Side-chain changes in a nanobody designed against bacterial ClpS

A phenylalanine projects from a largely helical face of ClpS, the bacterial ATP-dependent Clp protease adapter protein, amid methionines, aliphatic side chains and acidic residues. This face is the site for the nanobody (VHH) described here. All structures are computed rather than measured, so every effect on binding should be read as a prediction.

Target sequence: MVAKGSDFETEIKEEIIVAEPRRFKVILLNDDYSTMDFVVEVLMVIFNKNFDEALGVMLKVHNEGRGVCGIYPYDVAETKVSQVKKKAEESGFPLRAILEEC

Starting nanobody sequence: EVQLLESGGGEVQPGGSLRLSCAASGFTISSSTMSWYRQAPGKQREWVSTILSSGTTFYAESVKGRFTISRDNAKNTLYLQMSSLRAEDTAVYYCAKLKRLKALTGSIEDYDYWGQGTLVTVKP

Backbone model:
Amino acid sequence: MVAKGSDFETEIKEEIIVAEPRRFKVILLNDDYSTMDFVVEVLMVIFNKNFDEALGVMLKVHNEGRGVCGIYPYDVAETKVSQVKKKAEESGFPLRAILEEC
Amino acid sequence: EVQLLESGGGEVQPGGSLRLSCAASGFTISSSTMSWYRQAPGKQREWVSTILSSGTTFYAESVKGRFTISRDNAKNTLYLQMSSLRAEDTAVYYCAKLKRLKALTGSIEDYDYWGQGTLVTVKP
Repeated sequence: MVAKGSDFETEIKEEIIVAEPRRFKVILLNDDYSTMDFVVEVLMVIFNKNFDEALGVMLKVHNEGRGVCGIYPYDVAETKVSQVKKKAEESGFPLRAILEEC
Repeated sequence: EVQLLESGGGEVQPGGSLRLSCAASGFTISSSTMSWYRQAPGKQREWVSTILSSGTTFYAESVKGRFTISRDNAKNTLYLQMSSLRAEDTAVYYCAKLKRLKALTGSIEDYDYWGQGTLVTVKP
């Protein structure tokens, strides 16, 4: 059954909701065995920090127990955490990263 | 006693090349992270390049593809090979051994060590 008609007084309102992508911090955690050089290497290789930036984050991990490496969408952040774990295992260090939603 | 002595600076035409050297004493360069920095007149000192003890190298975006950091472990010497030089590369270049921890929770080394610098001038 096909209905034909016009409704000059009907207003159709369409609302489009755009959700912002969820963002996650990747955070390095302090430990008793990882070296400064290794942490700097992780920050420069995995997180694309320049040397001064890498030193700054490393010092935060040293002084405060944790340091933010970057902020990414979930899938990228999870990949970064996995890359830290793999590189640390290959080098014999217990360095860990975690995710924290912004 | 840690000492760093740069050499190899000078005047060069745009597009030219220079190799900077940094002779190190008082420590083994191959077991250290070593960096080059530069300071142009009236500017803050900026990072140029780093070689980690592992041998992995990193470069500032402004010099990537034109500069190469390397070391000769037998001579205990750090190098910076500079090519395709531009006017904006004019600066005093410093080699540096920045203070570091053995472990993240350990004590920090007492000092950053810097050489005296070598002047590179790229003529207009």

Residues are numbered sequentially along each chain, without an antibody numbering scheme. All changes are in the nanobody, and each mutant is compared with the parent sequence, meaning the best design up to that point.

R100S, in CDR3, is predicted to weaken binding. The arginine lies against target M36 and forms a salt bridge with target D37. Serine has neither the reach nor the charge for this, a plausible cause, although the mutant cannot be placed reliably on the target.

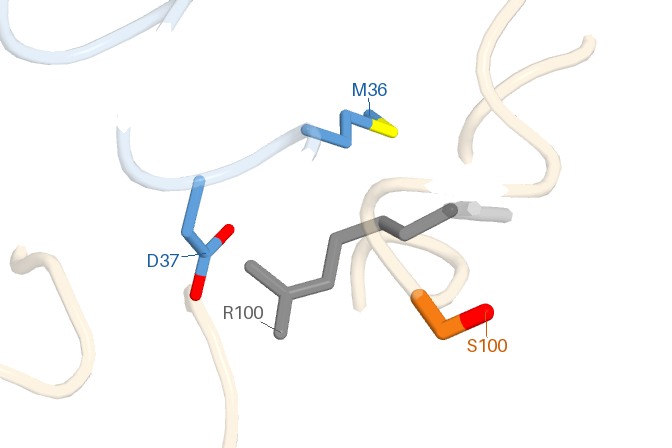
R100S laid onto the parent's pose near target M36 and D37, with the old side chain gray, the new one orange and target residues blue. The close-ups each come from a single predicted structure, whose polar contacts are dashed; only those that persist from model to model count as bonds in the text.

L52F with T57I, both in CDR2, comes out ahead in the prediction and becomes the parent sequence. Where leucine touches only target E41, phenylalanine also covers V40 and M44, and nearby binder S54 and T56 gain hydrogen bonds to target E41. Elsewhere, binder T105 gains target N30, while binder T33 and L101 lose target F51 and H62, respectively. Position 57 has no stable contact in either form, so the ring's wider nonpolar coverage is the likelier cause, though the pair does not isolate it.

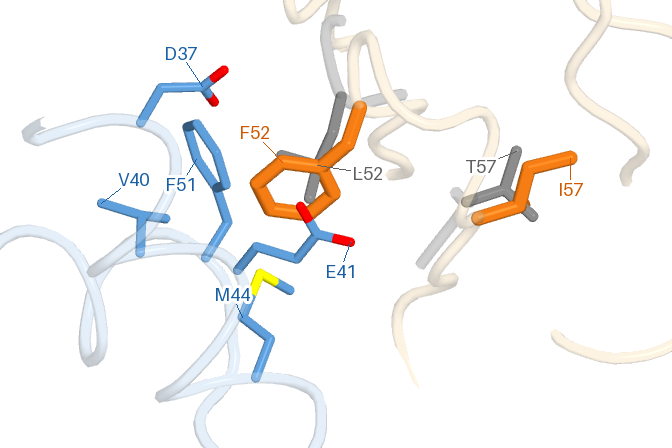
L52F and T57I with target D37, V40, E41, M44 and F51.

The mutant carrying T33V in CDR1 and S107G in CDR3 is expected to be a much weaker binder. In the parent, T33 hydrogen-bonds to target D37 and S107 only grazes target H62. Valine removes a bonding hydroxyl and glycine may loosen the loop, but the mutant has no dependable model, and this pair alone cannot separate the two effects.

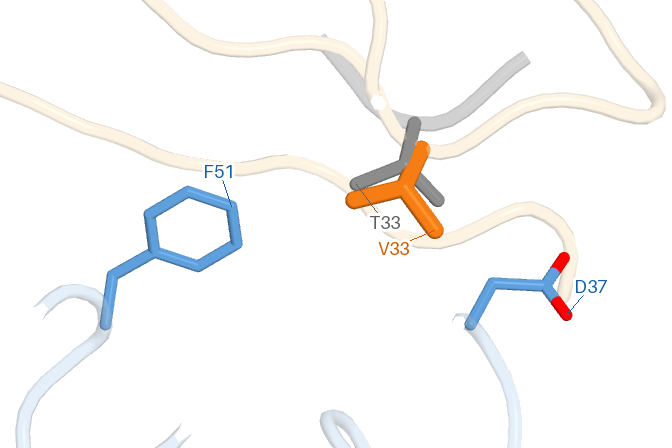
T33V with target D37 and F51.

K99G, in CDR3, is predicted to bind better and is carried forward. Neither residue touches the target consistently. Binder T33 regains target F51 and binder Y37 settles against target D52, while binder L98 leaves F51. Glycine may let the loop adopt a more favorable shape, but direct contacts do not explain the gain.

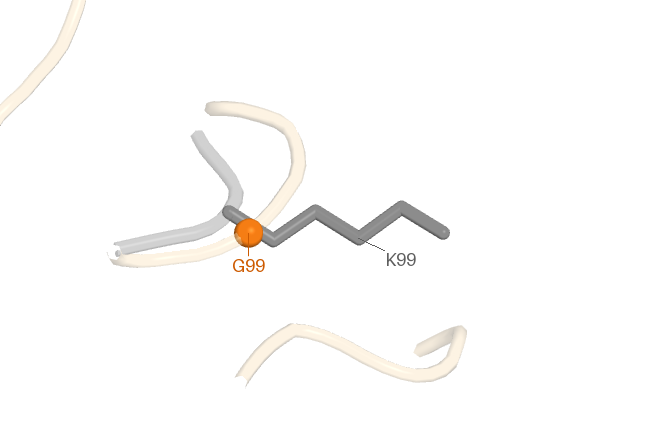
K99G, with no target residue close enough to be drawn.

Together, the CDR2 changes S53Y and T56H come out far behind in the prediction. Histidine preserves the hydrogen bond from position 56 to target E41, whereas tyrosine gives up the serine's bond to target D37 and merely brushes that residue and target T35. Binder T33 and Y37 also lose their packing against target F51 and D52. A poor fit for the bulky tyrosine is plausible, but histidine may share the cost.

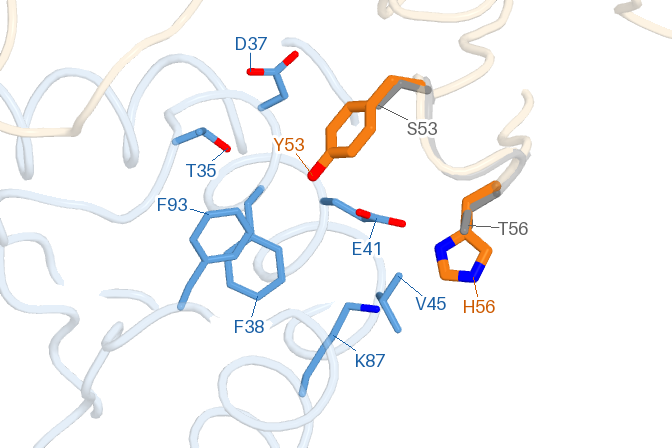
S53Y and T56H among target residues including T35, D37, E41 and V45.

T33V alone is predicted to weaken binding greatly. Valine is close to threonine in shape and rests against target D37 and F51, but it cannot hydrogen-bond to the aspartate. Binder S53 loses its bond to D37 too, and binder Y37 and F52 lose packing against target D52 and F51, respectively. The carboxylate appears to need a polar partner here, and this change could suffice to explain the earlier result with S107G.

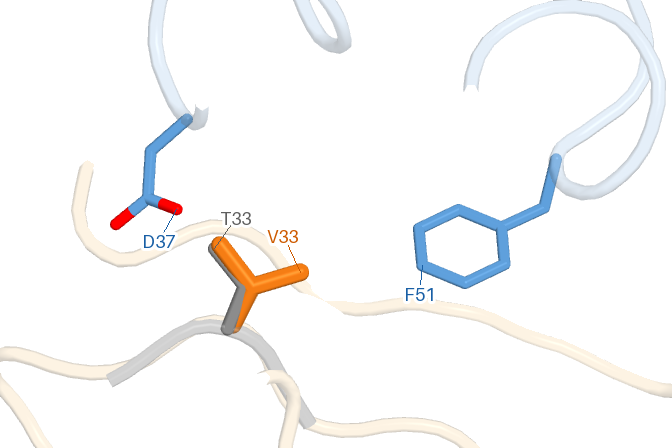
T33V beside target D37 and F51.

With S54Y in CDR2, the nanobody is predicted to bind far worse. Serine hydrogen-bonds to target E41, and tyrosine would carry its hydroxyl much farther out on a bulky ring. It may therefore miss the glutamate or crowd the site, though the mutant's placement is too uncertain to tell.

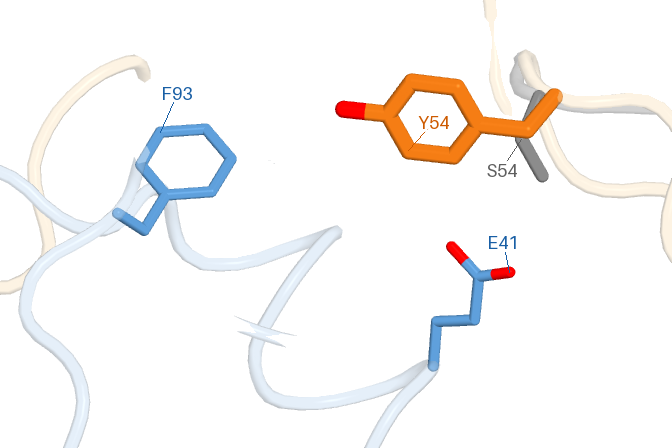
S54Y with target E41 and F93.

K102Y, in CDR3, leaves predicted binding about the same and is not kept. Lysine's backbone hydrogen-bonds to the backbone of target M36, whereas tyrosine only skims target Y33 and T35, and binder T105 loses contact with target D31. These contacts seem to contribute little on balance.

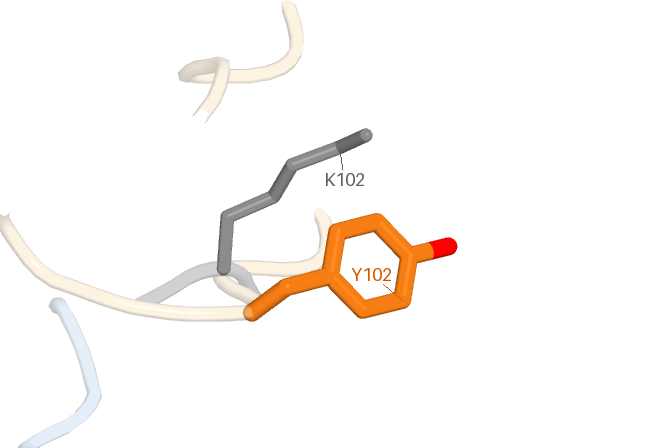
K102Y, with no target residue near enough to be shown.

Combining F52N with K102F gives what is expected to be a far weaker binder, and no trustworthy pose emerges. In the parent, F52 spans target V40, E41, M44 and F51, while K102 makes its backbone bond to target M36. Because position 102 tolerates tyrosine, suspicion falls on the small, polar asparagine, which is ill suited to a mostly nonpolar patch.

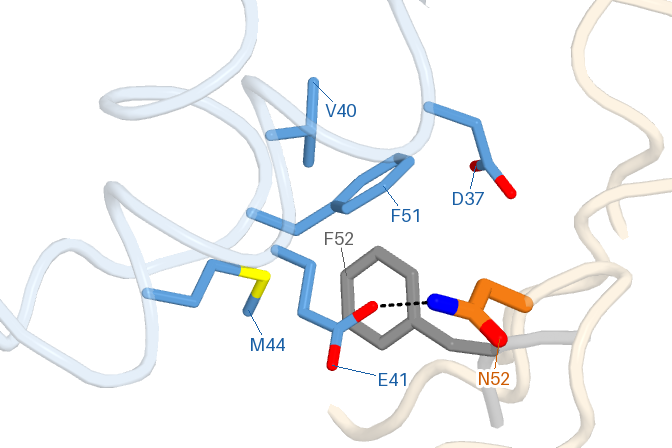
F52N with target D37, V40, E41, M44 and F51.

L98Y, in CDR3, comes out behind in the prediction. Leucine sits against target D37, but tyrosine meets target L55 instead, and the hydrogen bond from binder S53 to D37 disappears. The larger ring may disturb the fit around the aspartate by more than its new contact repays.

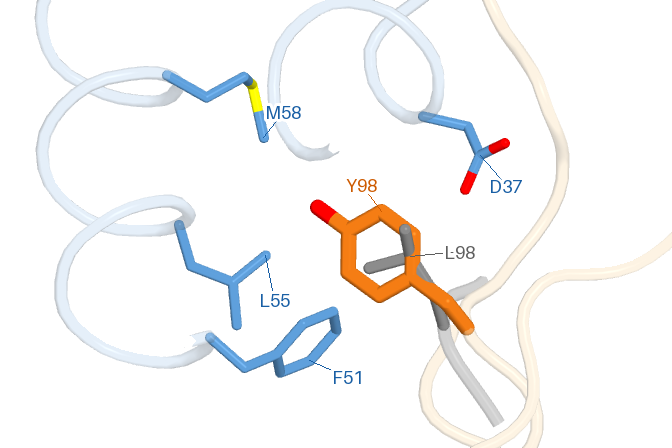
L98Y with target D37, F51, L55 and M58.

The CDR3 change A103N comes out level in the prediction, so the parent sequence stands. Asparagine retains alanine's contact with target Y33 and adds target D32, while binder K102 loses its backbone bond to target M36. The gain and loss may cancel, or both may be minor.

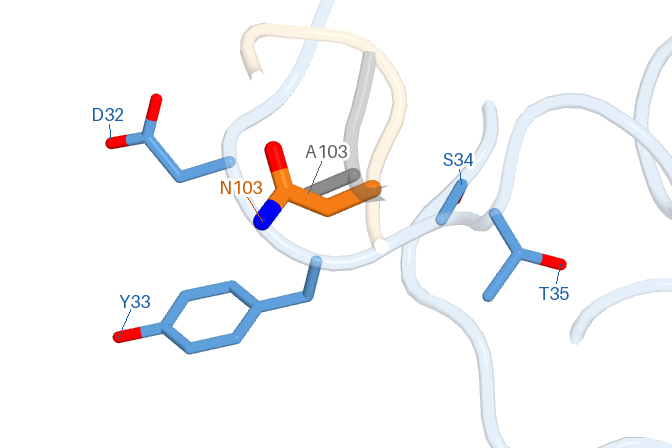
A103N with target D32, Y33, S34 and T35.

D112L, also in CDR3, is predicted to strengthen binding greatly and joins the parent sequence. Aspartate has no lasting contact, whereas leucine nestles against target F51 and L55, probably covering a hydrophobic surface that a charged group suits poorly. The pose also shifts. Binder T33 adds a backbone hydrogen bond to target D37, binder Y37 reaches target F51, and binder L98 reaches target M36. In exchange, binder F52 leaves F51, and binder S53 and K102 lose their bonds to target D37 and M36, which suggests that neither bond is indispensable.

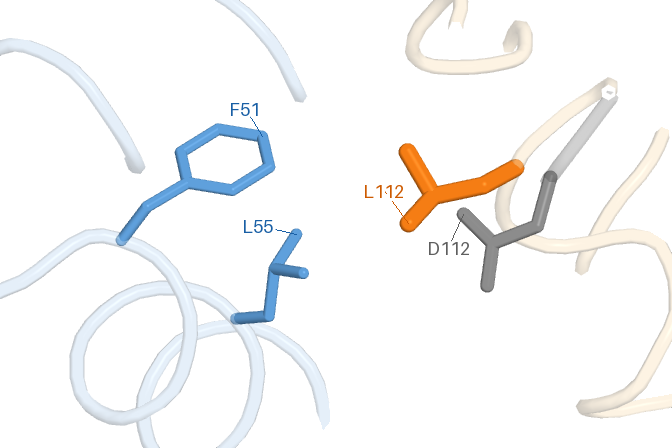
D112L with target F51 and L55.

At the same position, L112S is predicted to bind much worse. Serine holds neither target F51 nor L55, and binder T33 loses its backbone bond to target D37. New backbone hydrogen bonds from binder L101 and A103 to target M36, N30 and S34 do not compensate. Since both serine and aspartate trail leucine, its advantage probably lies in hydrophobic packing more than in removal of a charge.

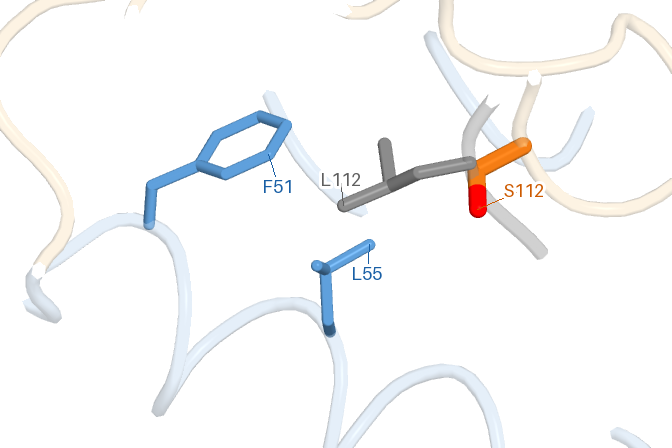
L112S with target F51 and L55.

F52Y comes out far behind in the prediction. Tyrosine covers target V40, E41 and M44 just as phenylalanine does, while binder T56 loses its hydrogen bond to E41 and binder L98 gains target F51. These small differences do not readily explain so large an effect, and the added hydroxyl may be costly to bury.

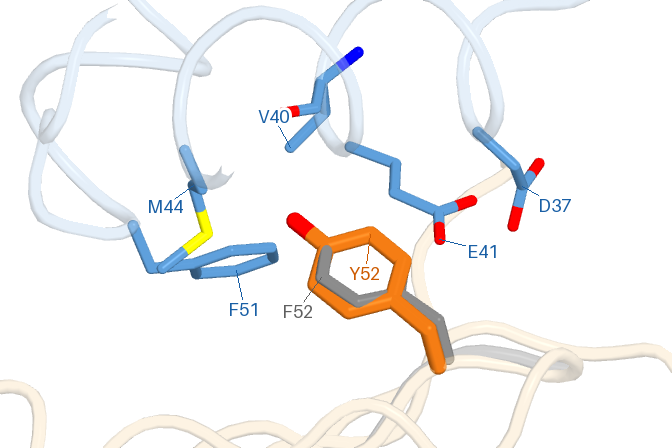
F52Y with target D37, V40, E41, M44 and F51.

T56Y with Y111F is expected to bind about as well as the parent sequence and is not adopted. At position 56, a hydrogen bond to target E41 gives way to packing against target E41 and V45. At position 111 in CDR3, phenylalanine keeps target M36 and L59 but loses L55. Neither original hydroxyl seems essential, although opposing effects could be hidden in the pair.

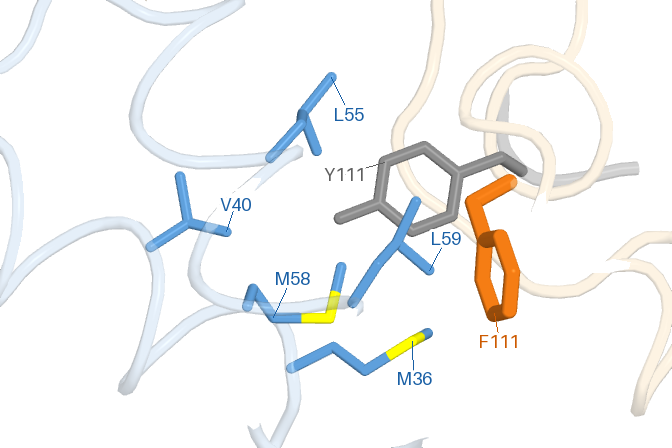
Y111F with target M36, V40, L55, M58 and L59.

Y111R makes little difference to predicted binding, and tyrosine stays. Of target M36, L55 and L59, arginine retains only L59, and binder L98 also loses M36. Tolerance of so different a side chain suggests that this position matters less than its contacts imply.

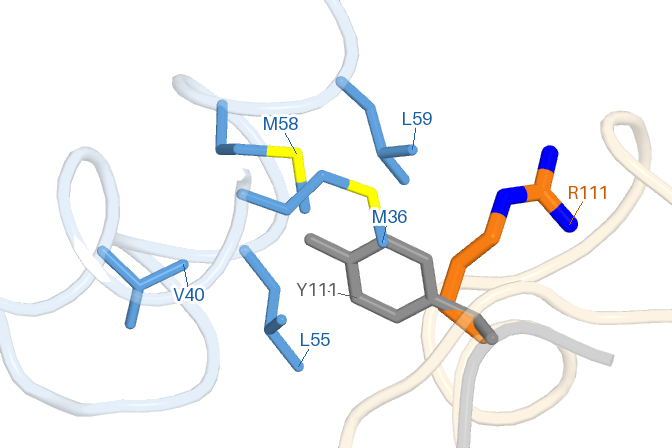
Y111R with target M36, V40, L55, M58 and L59.

The CDR1 mutant S35D is predicted to bind much like the parent sequence, which is retained. Both side chains touch target F51, and binder L98 moves from target M36 to F51. The contacts do not show why a charge is tolerated beside the ring.

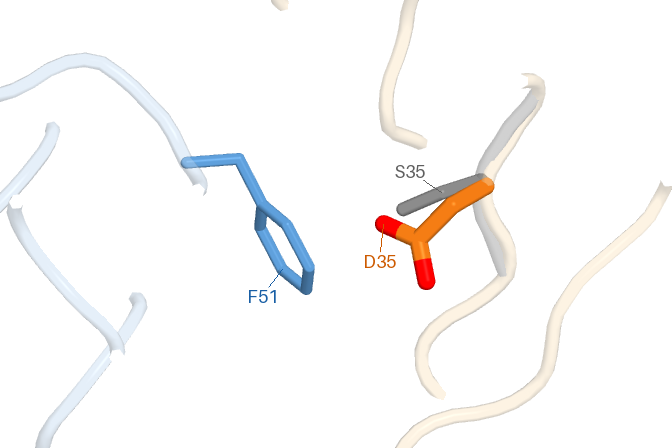
S35D with target F51.

F52Y paired with F58W, both in CDR2, is predicted to weaken binding sharply. In the parent, F52 covers target V40, E41 and M44, and F58 lies on target M44 and V45. The mutant yields no reliable pose. F52Y alone already carries a large penalty, so the effect of tryptophan remains unknown.

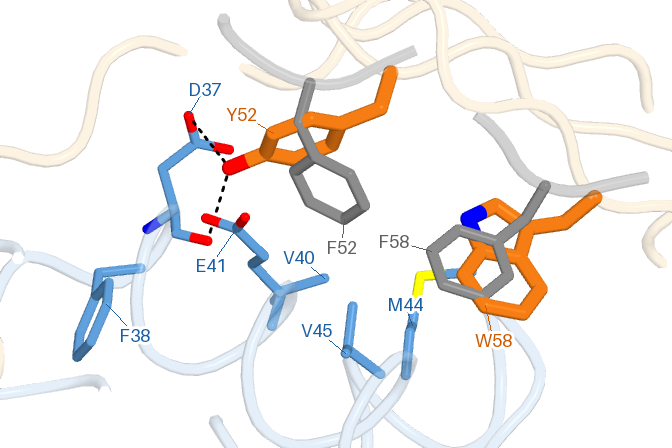
F52Y and F58W with target D37, F38, V40, E41, M44 and V45.

The best design overall carries L52F, T57I, K99G and D112L. Its interface is modeled with confidence, and it is predicted to bind far better than the starting nanobody.

Final nanobody sequence: EVQLLESGGGEVQPGGSLRLSCAASGFTISSSTMSWYRQAPGKQREWVSTIFSSGTIFYAESVKGRFTISRDNAKNTLYLQMSSLRAEDTAVYYCAKLGRLKALTGSIEDYLYWGQGTLVTVKP

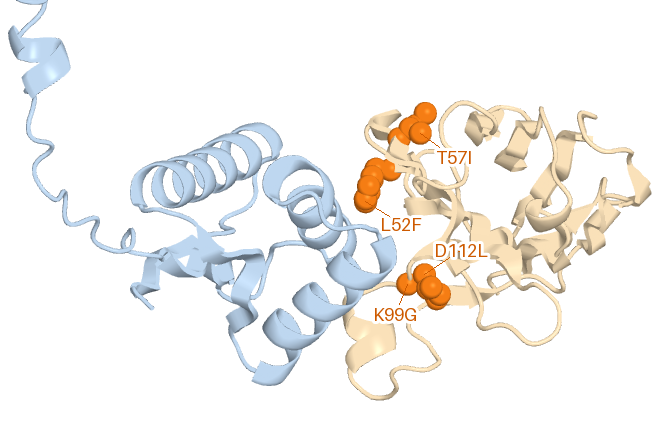
The whole final complex, with the target pale blue, the binder pale orange and the side chains that differ from the start as orange spheres.

The predictions favor a binder that covers the nonpolar helical surface of ClpS and offers hydrogen bonds to the acidic residues alongside it. Leucine at binder position 112 suits target F51 and L55, with binder T33, S35, Y37, W47 and T50 also surrounding F51. Phenylalanine at binder position 52 suits target V40, E41 and M44, and binder F58 extends the cover to target V45. Small hydroxyl side chains are favored at binder positions 33 and 54, facing target D37 and E41, while binder Y37 bonds to target D52. In CDR3, leucine is preferred to tyrosine at 98, glycine to lysine at 99 and arginine to serine at 100, although the last two positions have no steady contact in the final model. Binder positions 35, 102, 103 and 111 tolerate the single changes tried. The predictions disfavor valine at 33, tyrosine at 52 or 54, and a small polar or acidic residue at 112, and on the weaker evidence of paired changes, asparagine at 52 and tyrosine at 53.